A flexible loop and the helix that follows it gave this site a mixed chemistry. Nonpolar side chains lay close to acidic and basic ones, so a binder had to cover a greasy surface without burying a charge that lacked a partner. The target was a sulfurtransferase of the TusA family, and the binder was an antibody Fv with a heavy and a light chain. Every structure here was computed, and every effect on binding came from a model's assessment of the interface, with nothing measured.

Target sequence: MTSSSPSSSPPTSSSPGDELDIRGEVCPFTFVRTKLALESLPMGSVLRVITDHEPASRNIPRSATEWGQEVVAVAPLSPGIWAIDLRKRVR

Starting design: VH: EVQLVESGGSVVQPGRALRLSCAASGITFDDTLLYWVRQAPGKGLEWLGVIIVGTGTTYYADSVKGRFTISRDNSKNTLYLQMNSLRIEDTAVYYCAKMGNDDDSYTTGLDVWGQGTTVTVSS VL: QSVLTQPRSVSGSPGQSVTISCTGTSSDVGYLELVSWYQQHPGKAPKFMIYDADKRPSGVPDRFSGSKSGNTASLIISGLQAEDEADYYCSSSISSRTYVFGGGTQLTVL

Predicted structure:
């Protein structure tokens, strides 16, 4: 049984406050700013972090995991820019 | 091991310029944050500015913005502080310092300091 | 105005404990979970003693400890020794764009 799936749409964020743009920042402040932003959010929230610092695309997920938060996704958005999605699982 | 050595401090008259150097050894990463900090006689520590070594991007304290410029020469592993329009209030020991960049990613703080170089501005 | 407020001076006797406070405002600087502490002897460069409010770099004796509560970070020095007589500075930064020092505290060991 094959059927088309016409209602597949990307998730839509209704809250701009769940995005942190840290382009221009470098380590260790890429994670410091991520930590502060995620601490300010309710449990279960997803934070999208935008960075142009390539080491942060590895260091933020690693540090978030060690902290006990969930890494939802890490993906390039455009050349030299990454999005890192983190879900708050611990306070 | 990282070492920082400042040089170029001297006695100069108000209104003159002076360039300080900070020779860095043991730094192998372009992501390093290097800072200038000063301390006037009998006073506390004052942050002056920072450079992101890899990009050359700089930020300054309001007290020196427009008069001081931080630059670097990566081929010499050397950081510079160009100080223009010097004032008597700029009399201080000038330190360079390095932000810790431990792989633990939580480390914030100036973990390596030079011994300082002294600038005296006097007529 | 970036303000981390420390007492001008504190004192204690050998073997006692002292606490040096660092109080931040609720402004955009002075976030105390990221407070660092520095020790400075006369004529010397500052030495890195505590980071992230309560962590010790390698080589710092465990009689130096840090804590935070509310808008106040504390450096606690137990088992005071004569060589602890120095100036102590707190500092904070949350981005590559700024760095803030407290005014400094002179510790006297009597």
């Amino acid at each position: 049984m094959t059927s088309s799936s016409p209602s597949s749409s990307p998730p839509t964020s209704s809250s701009p406050g769940d995005e942190l743009d840290i382009r221009g920042e470098v380590c260790p402040f890429t994670f410091v700013r991520t930590k502060l932003a995620l601490e300010s959010l309710p449990m279960g929230s997803v934070l999208r972090v935008i960075t142009d610092h390539e080491p942060a695309s590895r260091n933020i997920p690693r540090s978030a995991t060690e902290w006990g938060q969930e890494v939802v996704a890490v993906a390039p958005l455009s050349p030299g820019i990454w999005a890192i999605d983190l879900r708050k699982r611990v306070r | 091991e990282v070492q920082l050595v400042e040089s170029g401090g001297s006695v100069v008259q108000p209104g003159r310029a002076l360039r300080l150097s900070c020779a860095a050894s043991g730094i192998t990463f372009d992501d390093t944050l290097l800072y200038w900090v000063r301390q006037a006689p009998g006073k506390g520590l004052e942050w002056l500015g920072v450079i992101i070594v890899g990009t050359g991007t700089t930020y300054y304290a309001d007290s020196v913005k427009g008069r001081f410029t931080i630059s670097r020469d990566n081929s010499k592993n050397t950081l510079y502080l160009q100080m223009n329009s010097l004032r008597i209030e700029d009399t201080a020991v000038y330190y360079c310092a390095k932000m810790g960049n431990d792989d633990d990613s939580y480390t914030t703080g100036l973990d390596v300091w030079g011994q300082g170089t002294t600038v005296t501005v006097s007529s | 105005q970036s303000v981390l407020t420390q007492p001008r001076s504190v004192s204690g006797s050998p073997g006692q404990s002292v606490t040096i406070s660092c109080t931040g405002t609720s402004s955009d600087v002075g976030y105390l979970e990221l407070v660092s502490w520095y020790q400075q002897h006369p004529g010397k460069a500052p030495k890195f003693m505590i980071y992230d409010a309560d962590k010790r770099p390698s080589g710092v004796p465990d009689r130096f400890s840090g804590s935070k509560s509310g808008n106040t970070a504390s450096l606690i020095i137990s088992g005071l020794q004569a060589e602890d007589e120095a100036d102590y500075y707190c500092s904070s930064s949350i981005s590559s764009r700024t760095y803030v020092f407290g005014g400094g505290t002179q510790l006297t060991v009597l």

Numbering runs sequentially along each chain rather than following an antibody scheme, and antibody residues are marked heavy or light.

In the starting model, target Phe29 was surrounded by heavy Leu33, heavy Met99, light Ser93 and light Ser96. The heavy chain also covered target Val26, Pro28 and Phe31 and reached target His53, Arg62 and Ser63. The light chain lay along the helix at target Val32, Lys35 and Leu36, and hydrogen-bonded to target Glu25 in the loop. Each candidate was made from the running best and compared with it.

## Candidate 1: heavy 104 and 108

Heavy D104P/T108V, both in CDR-H3, was predicted to boost binding. Heavy Asp104 had made no stable contact, and the proline only grazed target Asn59 and Arg62. Heavy Thr108 had rested against target Pro28, whereas the valine lay against target Phe29.

Valine has roughly the shape of threonine with a methyl in place of the hydroxyl, which plausibly suited an aromatic neighbor. Proline may also have stiffened the loop. Neither change was tested alone, so the credit belonged to the pair, and both were carried forward in the new running best.

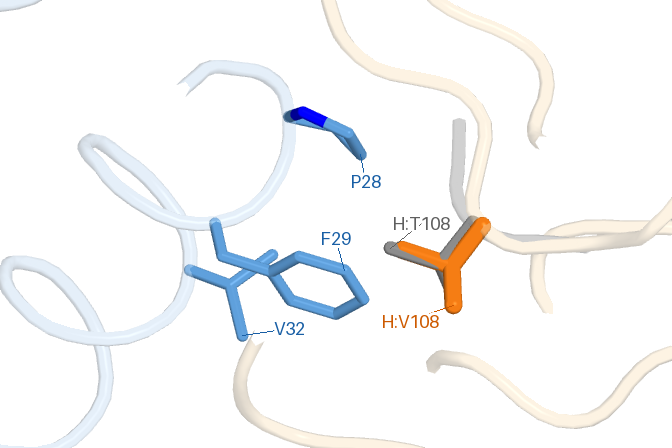
Heavy T108V beside target Pro28, Phe29 and Val32, with the old side chain in gray, the new one in orange and target residues in blue. Here and below, any dashes link polar atoms that lie close in one sampled model; the text counts only contacts that most of the models share.

## Candidate 2: light 95

Light S95P, in CDR-L3, was predicted to diminish binding severely. The serine had only brushed target Glu25, Phe29 and Arg33, yet with proline the model could not place the antibody with confidence. Proline restricts the backbone and removes its amide hydrogen, so it may have distorted a loop whose neighboring residues did touch the target. The serine stayed.

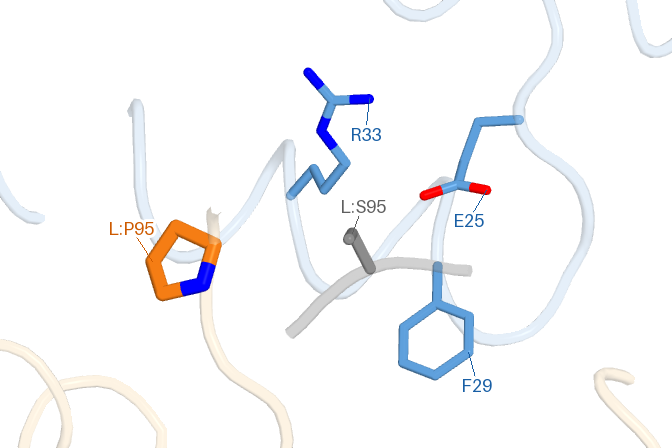
Light S95P laid onto the earlier design's pose, with target Glu25, Phe29 and Arg33.

## Candidate 3: heavy 107

With heavy T107S in CDR-H3, predicted binding was essentially unchanged. Threonine and serine both skimmed target Pro28, so the lost methyl group apparently did little. Next door, heavy Tyr106 picked up a contact with target Ser63 to no evident benefit, and the change was not kept.

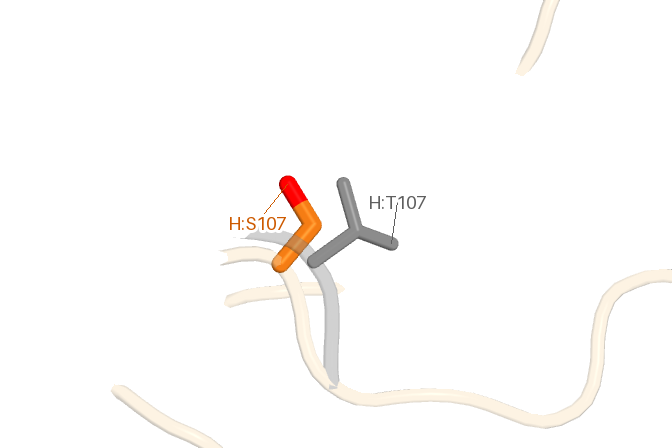
Heavy T107S, with no target residue near enough to be drawn.

## Candidate 4: heavy 33 and light 93

Combining heavy L33F in CDR-H1 with light S93A in CDR-L3 was predicted to diminish binding sharply. Both positions kept their partners: heavy Phe33 still met target Val26 and Phe29, and light Ala93 still met target Phe29. The losses appeared elsewhere, as heavy Met99 left target Pro28 and light Glu33 lost its salt bridge to target Lys35.

A larger ring in an already filled space could have pushed the partners apart, although loss of the serine hydroxyl could also have mattered. Both changes were discarded.

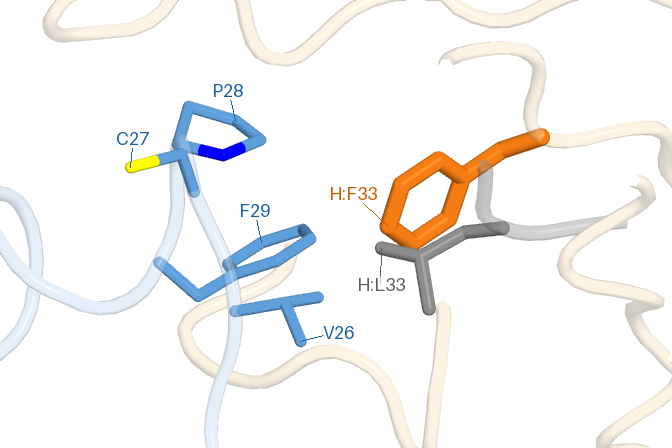
Heavy L33F with target Val26, Cys27, Pro28 and Phe29.

## Candidate 5: light 94

Shortening a CDR-L3 side chain by light I94V had no clear effect on predicted binding. Valine reached target Leu36 just as isoleucine had. Either branched nonpolar residue seemed adequate for this contact, and the running best kept its isoleucine.

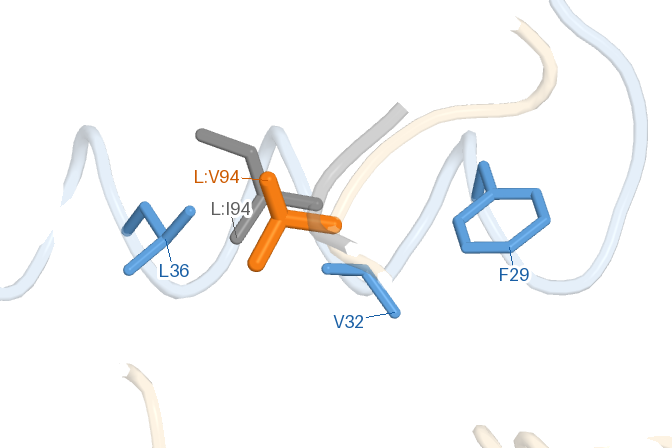
Light I94V with target Phe29, Val32 and Leu36.

## Candidate 6: heavy 35 and 105

Heavy Y35L/S105Q was predicted to diminish binding by a wide margin. Heavy Tyr35, in CDR-H1, had lightly touched target Phe29, and leucine made no lasting contact. In CDR-H3, heavy Ser105 had been at the fringe of target Ser63, while the longer glutamine lay against target Phe31. The antibody also shifted on the target.

The tyrosine may have supported the surrounding loops, or the glutamine may have needed more room than was available. The pair could not separate these explanations and was dropped.

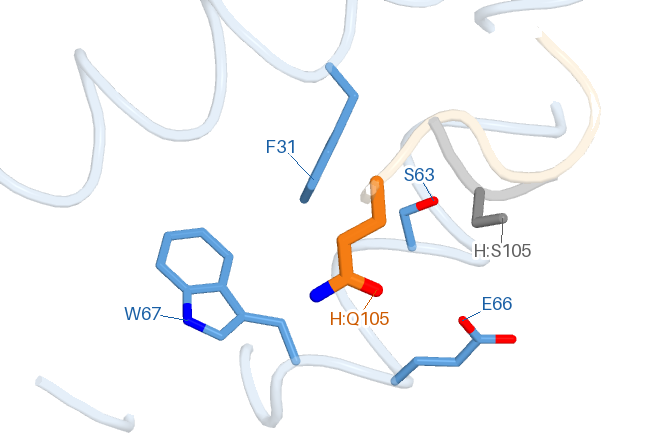
Heavy S105Q with target Phe31, Ser63, Glu66 and Trp67.

## Candidate 7: light 31 and 93

For light Y31L/S93K, the prediction was greatly diminished binding. Light Tyr31, in CDR-L1, had hydrogen-bonded to target Lys35 and leaned against target Leu36, while light Ser93 had adjoined target Phe29. No reliable arrangement of the new complex emerged, so new contacts could not be read.

Leucine could not have made the tyrosine's side-chain hydrogen bond, and lysine put a long, charged group where a small residue had fitted beside a phenyl ring. Either might have been costly, and neither was retained.

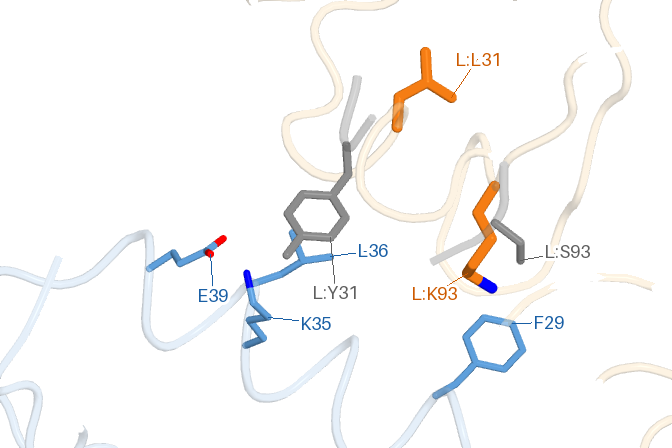
Light Y31L/S93K laid onto the earlier design's pose, with target Phe29, Lys35, Leu36 and Glu39.

## Candidate 8: light 34

Light L34P, in CDR-L1, left predicted binding about where it was. Proline preserved the leucine's contact with target Val32, and light Glu33 gained one with target Leu36. In contrast to light position 95, this spot tolerated proline, perhaps because the backbone already suited it and the ring still offered a nonpolar surface. The running best did not change.

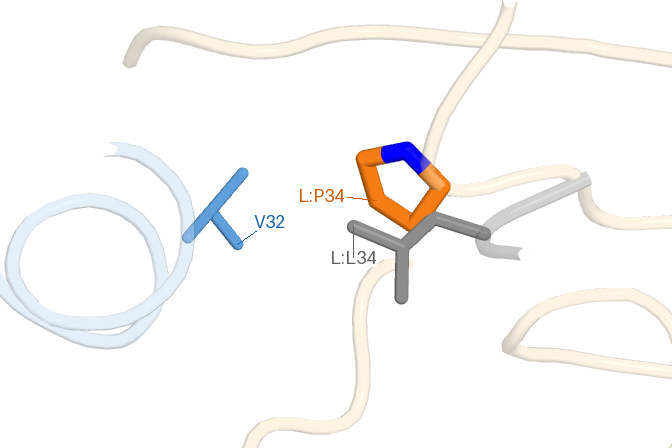
Light L34P beside target Val32.

## Candidate 9: heavy 31

Heavy D31Q, in CDR-H1, was predicted neither to boost nor to diminish binding. The aspartate had sat against target His53, and glutamine gave up that contact. Meanwhile heavy Asp102 settled against target Cys27 and Pro28. The gain may have offset the loss, or the histidine contact may have been worth little. Aspartate was retained.

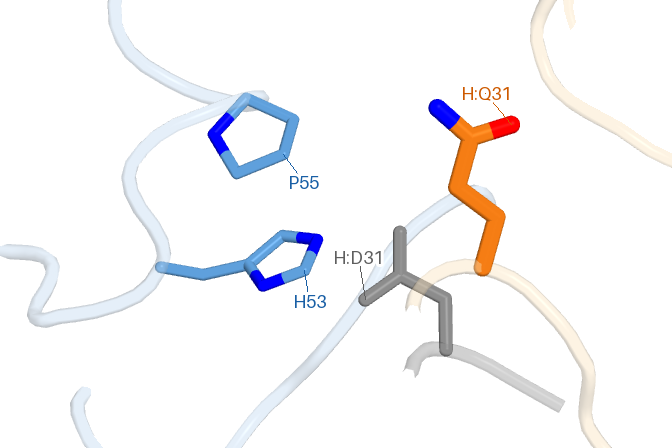
Heavy D31Q with target His53 and Pro55.

## Candidate 10: light 31

Predicted binding held steady with light Y31A. Alanine lost both the hydrogen bond to target Lys35 and the contact with target Leu36, so these interactions appeared dispensable. That pointed to the lysine at light position 93 as the likelier problem in candidate 7, although leucine at light position 31 was never tested alone. The alanine was not adopted.

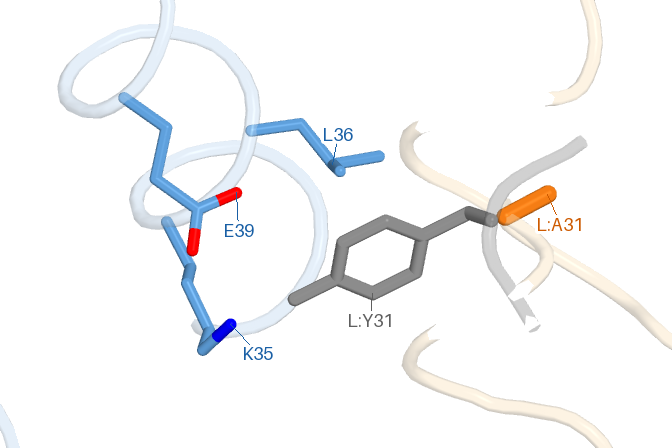
Light Y31A with target Lys35, Leu36 and Glu39.

## Candidate 11: heavy 105

Removing a CDR-H3 side chain through heavy S105G made no appreciable difference to predicted binding. A glancing contact with target Ser63 gave way to an equally faint one with target Pro28. The hydroxyl thus seemed unnecessary, though this did not show whether a larger residue such as glutamine could fit. Serine remained.

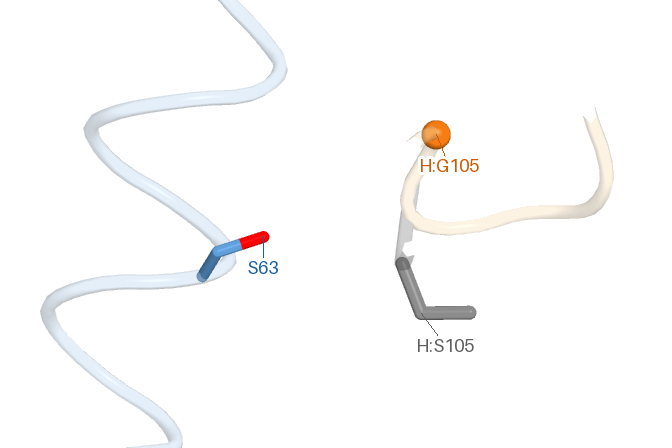
Heavy S105G near target Ser63.

## Candidate 12: light 33

Light E33W, in CDR-L1, came out level with the running best in predicted binding. The glutamate had formed a salt bridge with target Lys35 but also sat near the like charge of target Glu39. Tryptophan removed both the attraction and the repulsion, and spread across target Val32, Lys35 and Leu36. The charged and aromatic options appeared to be a roughly even trade, and glutamate stayed.

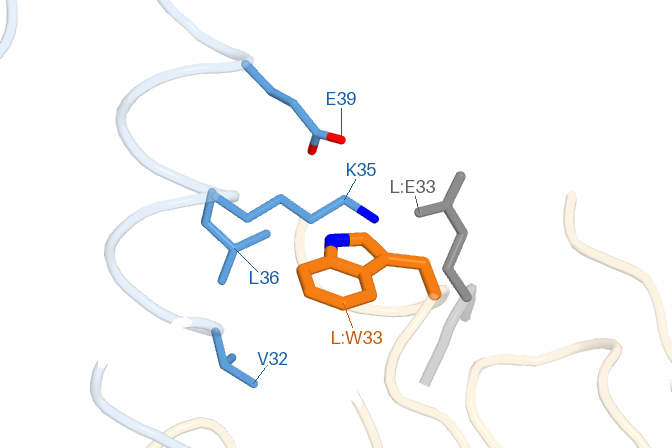
Light E33W with target Val32, Lys35, Leu36 and Glu39.

## Candidate 13: heavy 104 and 107

Heavy P104G/T107S was predicted to leave binding much the same. Glycine exchanged the proline's marginal contacts with target Asn59 and Arg62 for one with target Ser63, and heavy Ser107 again skimmed target Pro28.

Since so flexible a residue could stand in for proline, loop stiffening became a weaker explanation for candidate 1. Heavy Val108 looked the likelier contributor, though removal of heavy Asp104 could also have helped. Neither new change was carried forward.

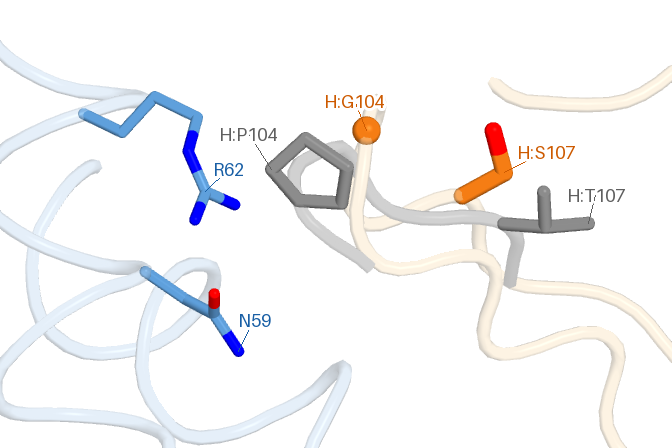
Heavy P104G/T107S with target Asn59 and Arg62.

## Candidate 14: light 96

Light S96V, in CDR-L3, was predicted to boost binding. Serine had hydrogen-bonded to target Glu25 through both backbone and side chain, and had touched target Phe29. Valine kept the backbone bond and fitted against both residues.

The neighbors responded as well. Light Ser95 now hydrogen-bonded to target Glu25, light Arg97 formed a salt bridge with it, and light Ile94 reached target Val32. A compact nonpolar group seemed to seat the loop better while other residues satisfied the carboxylate. This candidate became the running best.

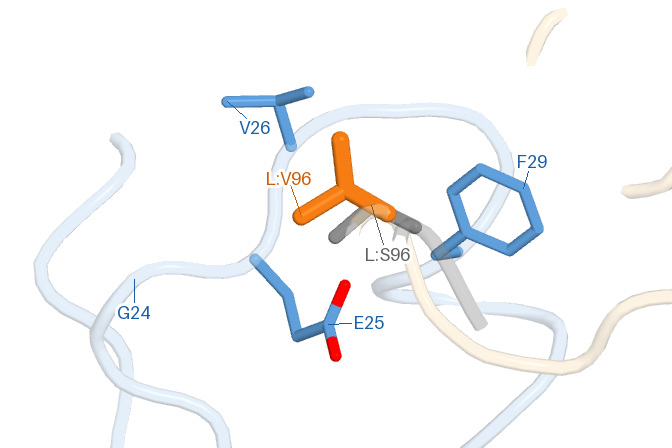
Light S96V with target Gly24, Glu25, Val26 and Phe29.

## Candidate 15: light 96

Enlarging the same residue with light V96F was predicted to diminish binding. Phenylalanine kept the valine's interactions and added target Val26, while heavy Asp103 gained a salt bridge to target Arg62. However, light Ile94 lost target Val32, and heavy Ser105 lost a hydrogen bond it had made to target Ser63 in the running best. The ring was probably bulky enough to disturb the fit elsewhere, despite its extra contact. Valine stayed.

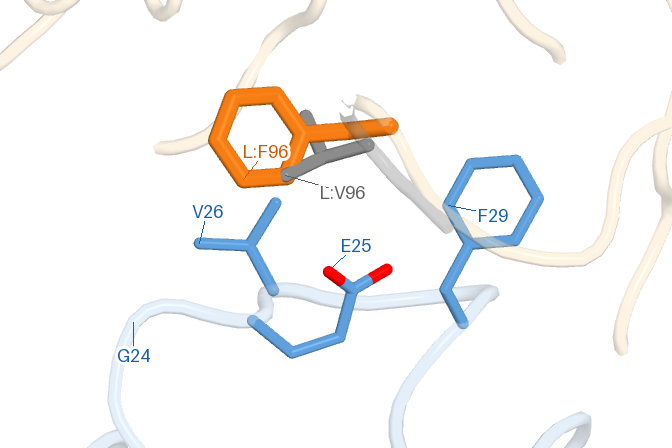
Light V96F with target Gly24, Glu25, Val26 and Phe29.

## Candidate 16: heavy 59 and light 96

Diminished binding was predicted when heavy Y59V, in CDR-H2, was paired with light V96T. Heavy Tyr59 had grazed target Gly24, and valine there made no steady contact. Light Thr96 kept the backbone bond and added hydrogen bonds to target Glu25 and the backbone of target Val26, but no longer lay against target Phe29.

Light Ile94 lost target Val32 and Leu36, and heavy Ser105 lost its bond to target Ser63, although heavy Tyr106 and Val108 moved against target Val32. The added hydrogen bonds may not have repaid the lost nonpolar contacts, but the missing tyrosine could also have been responsible. Both changes were set aside.

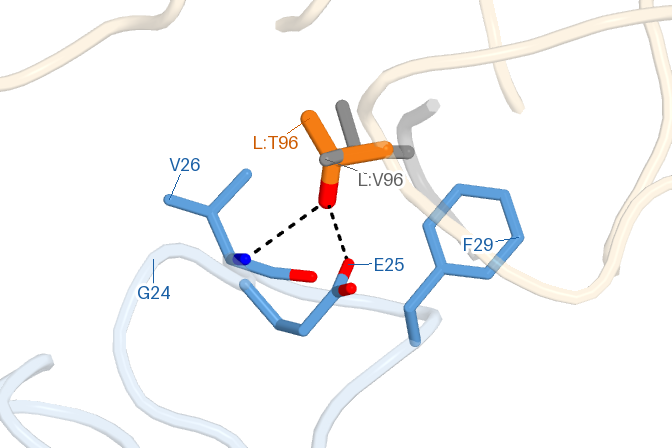
Light V96T with target Gly24, Glu25, Val26 and Phe29.

## Candidate 17: light 34

Light L34F, in CDR-L1, was predicted to boost binding. Leucine had touched only target Val32, whereas phenylalanine spanned target Val32 and Leu36, which lie one turn apart on the helix. Proline here had merely matched leucine, so the benefit plausibly came from the ring's greater reach over that nonpolar face. The change was kept.

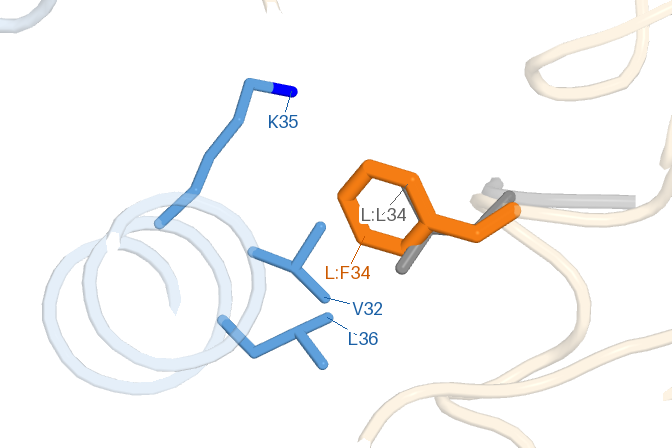
Light L34F with target Val32, Lys35 and Leu36.

## What the predictions favored

Candidate 17 was the best design overall, carrying heavy D104P/T108V and light L34F/S96V. Its interface was modelled with confidence, and its predicted binding was far better than that of the starting design.

Final design: VH: EVQLVESGGSVVQPGRALRLSCAASGITFDDTLLYWVRQAPGKGLEWLGVIIVGTGTTYYADSVKGRFTISRDNSKNTLYLQMNSLRIEDTAVYYCAKMGNDDPSYTVGLDVWGQGTTVTVSS VL: QSVLTQPRSVSGSPGQSVTISCTGTSSDVGYLEFVSWYQQHPGKAPKFMIYDADKRPSGVPDRFSGSKSGNTASLIISGLQAEDEADYYCSSSISVRTYVFGGGTQLTVL

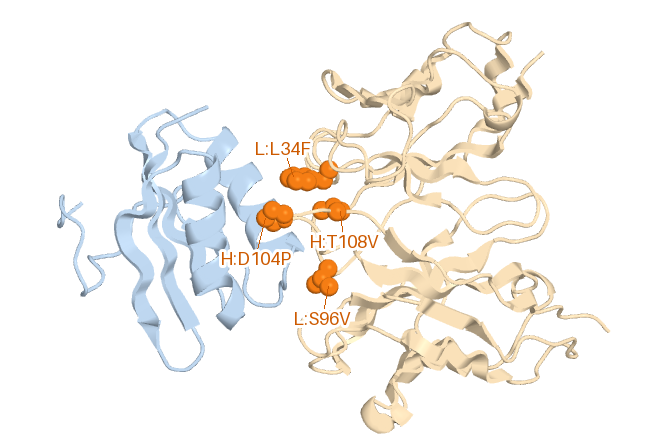
The whole final complex, with the target in pale blue, the binder in pale orange and side chains that differ from the start as orange spheres.

The predictions favored close nonpolar cover of target Phe29, provided by heavy Leu33, Met99 and Val108 and light Val96, with the small light Ser93 alongside. Heavy Leu33 and Ile52 covered target Val26, heavy Met99 covered target Pro28, and heavy Tyr106 covered target Phe31. Over target Val32 and Leu36, the preferred arrangement was an aromatic ring at light position 34 and a branched aliphatic residue at light position 94. Target Glu25 was best served by the backbone of light Val96 together with the hydroxyl of light Ser95 and the positive charge of light Arg97.

Light positions 31 and 33 and heavy positions 31, 104, 105 and 107 accepted substitutes with little predicted effect, so their individual polar contacts seemed a low priority. The predictions argued against proline at light position 95 and phenylalanine at light position 96. With less certainty, because these changes came in pairs, they also discouraged added bulk at heavy positions 33 and 105, replacement of light Ser93, threonine at light position 96, and loss of heavy Tyr35 or Tyr59. Overall, they favored snug, modestly sized side chains around target Phe29 and a broader nonpolar one on the adjoining helix face.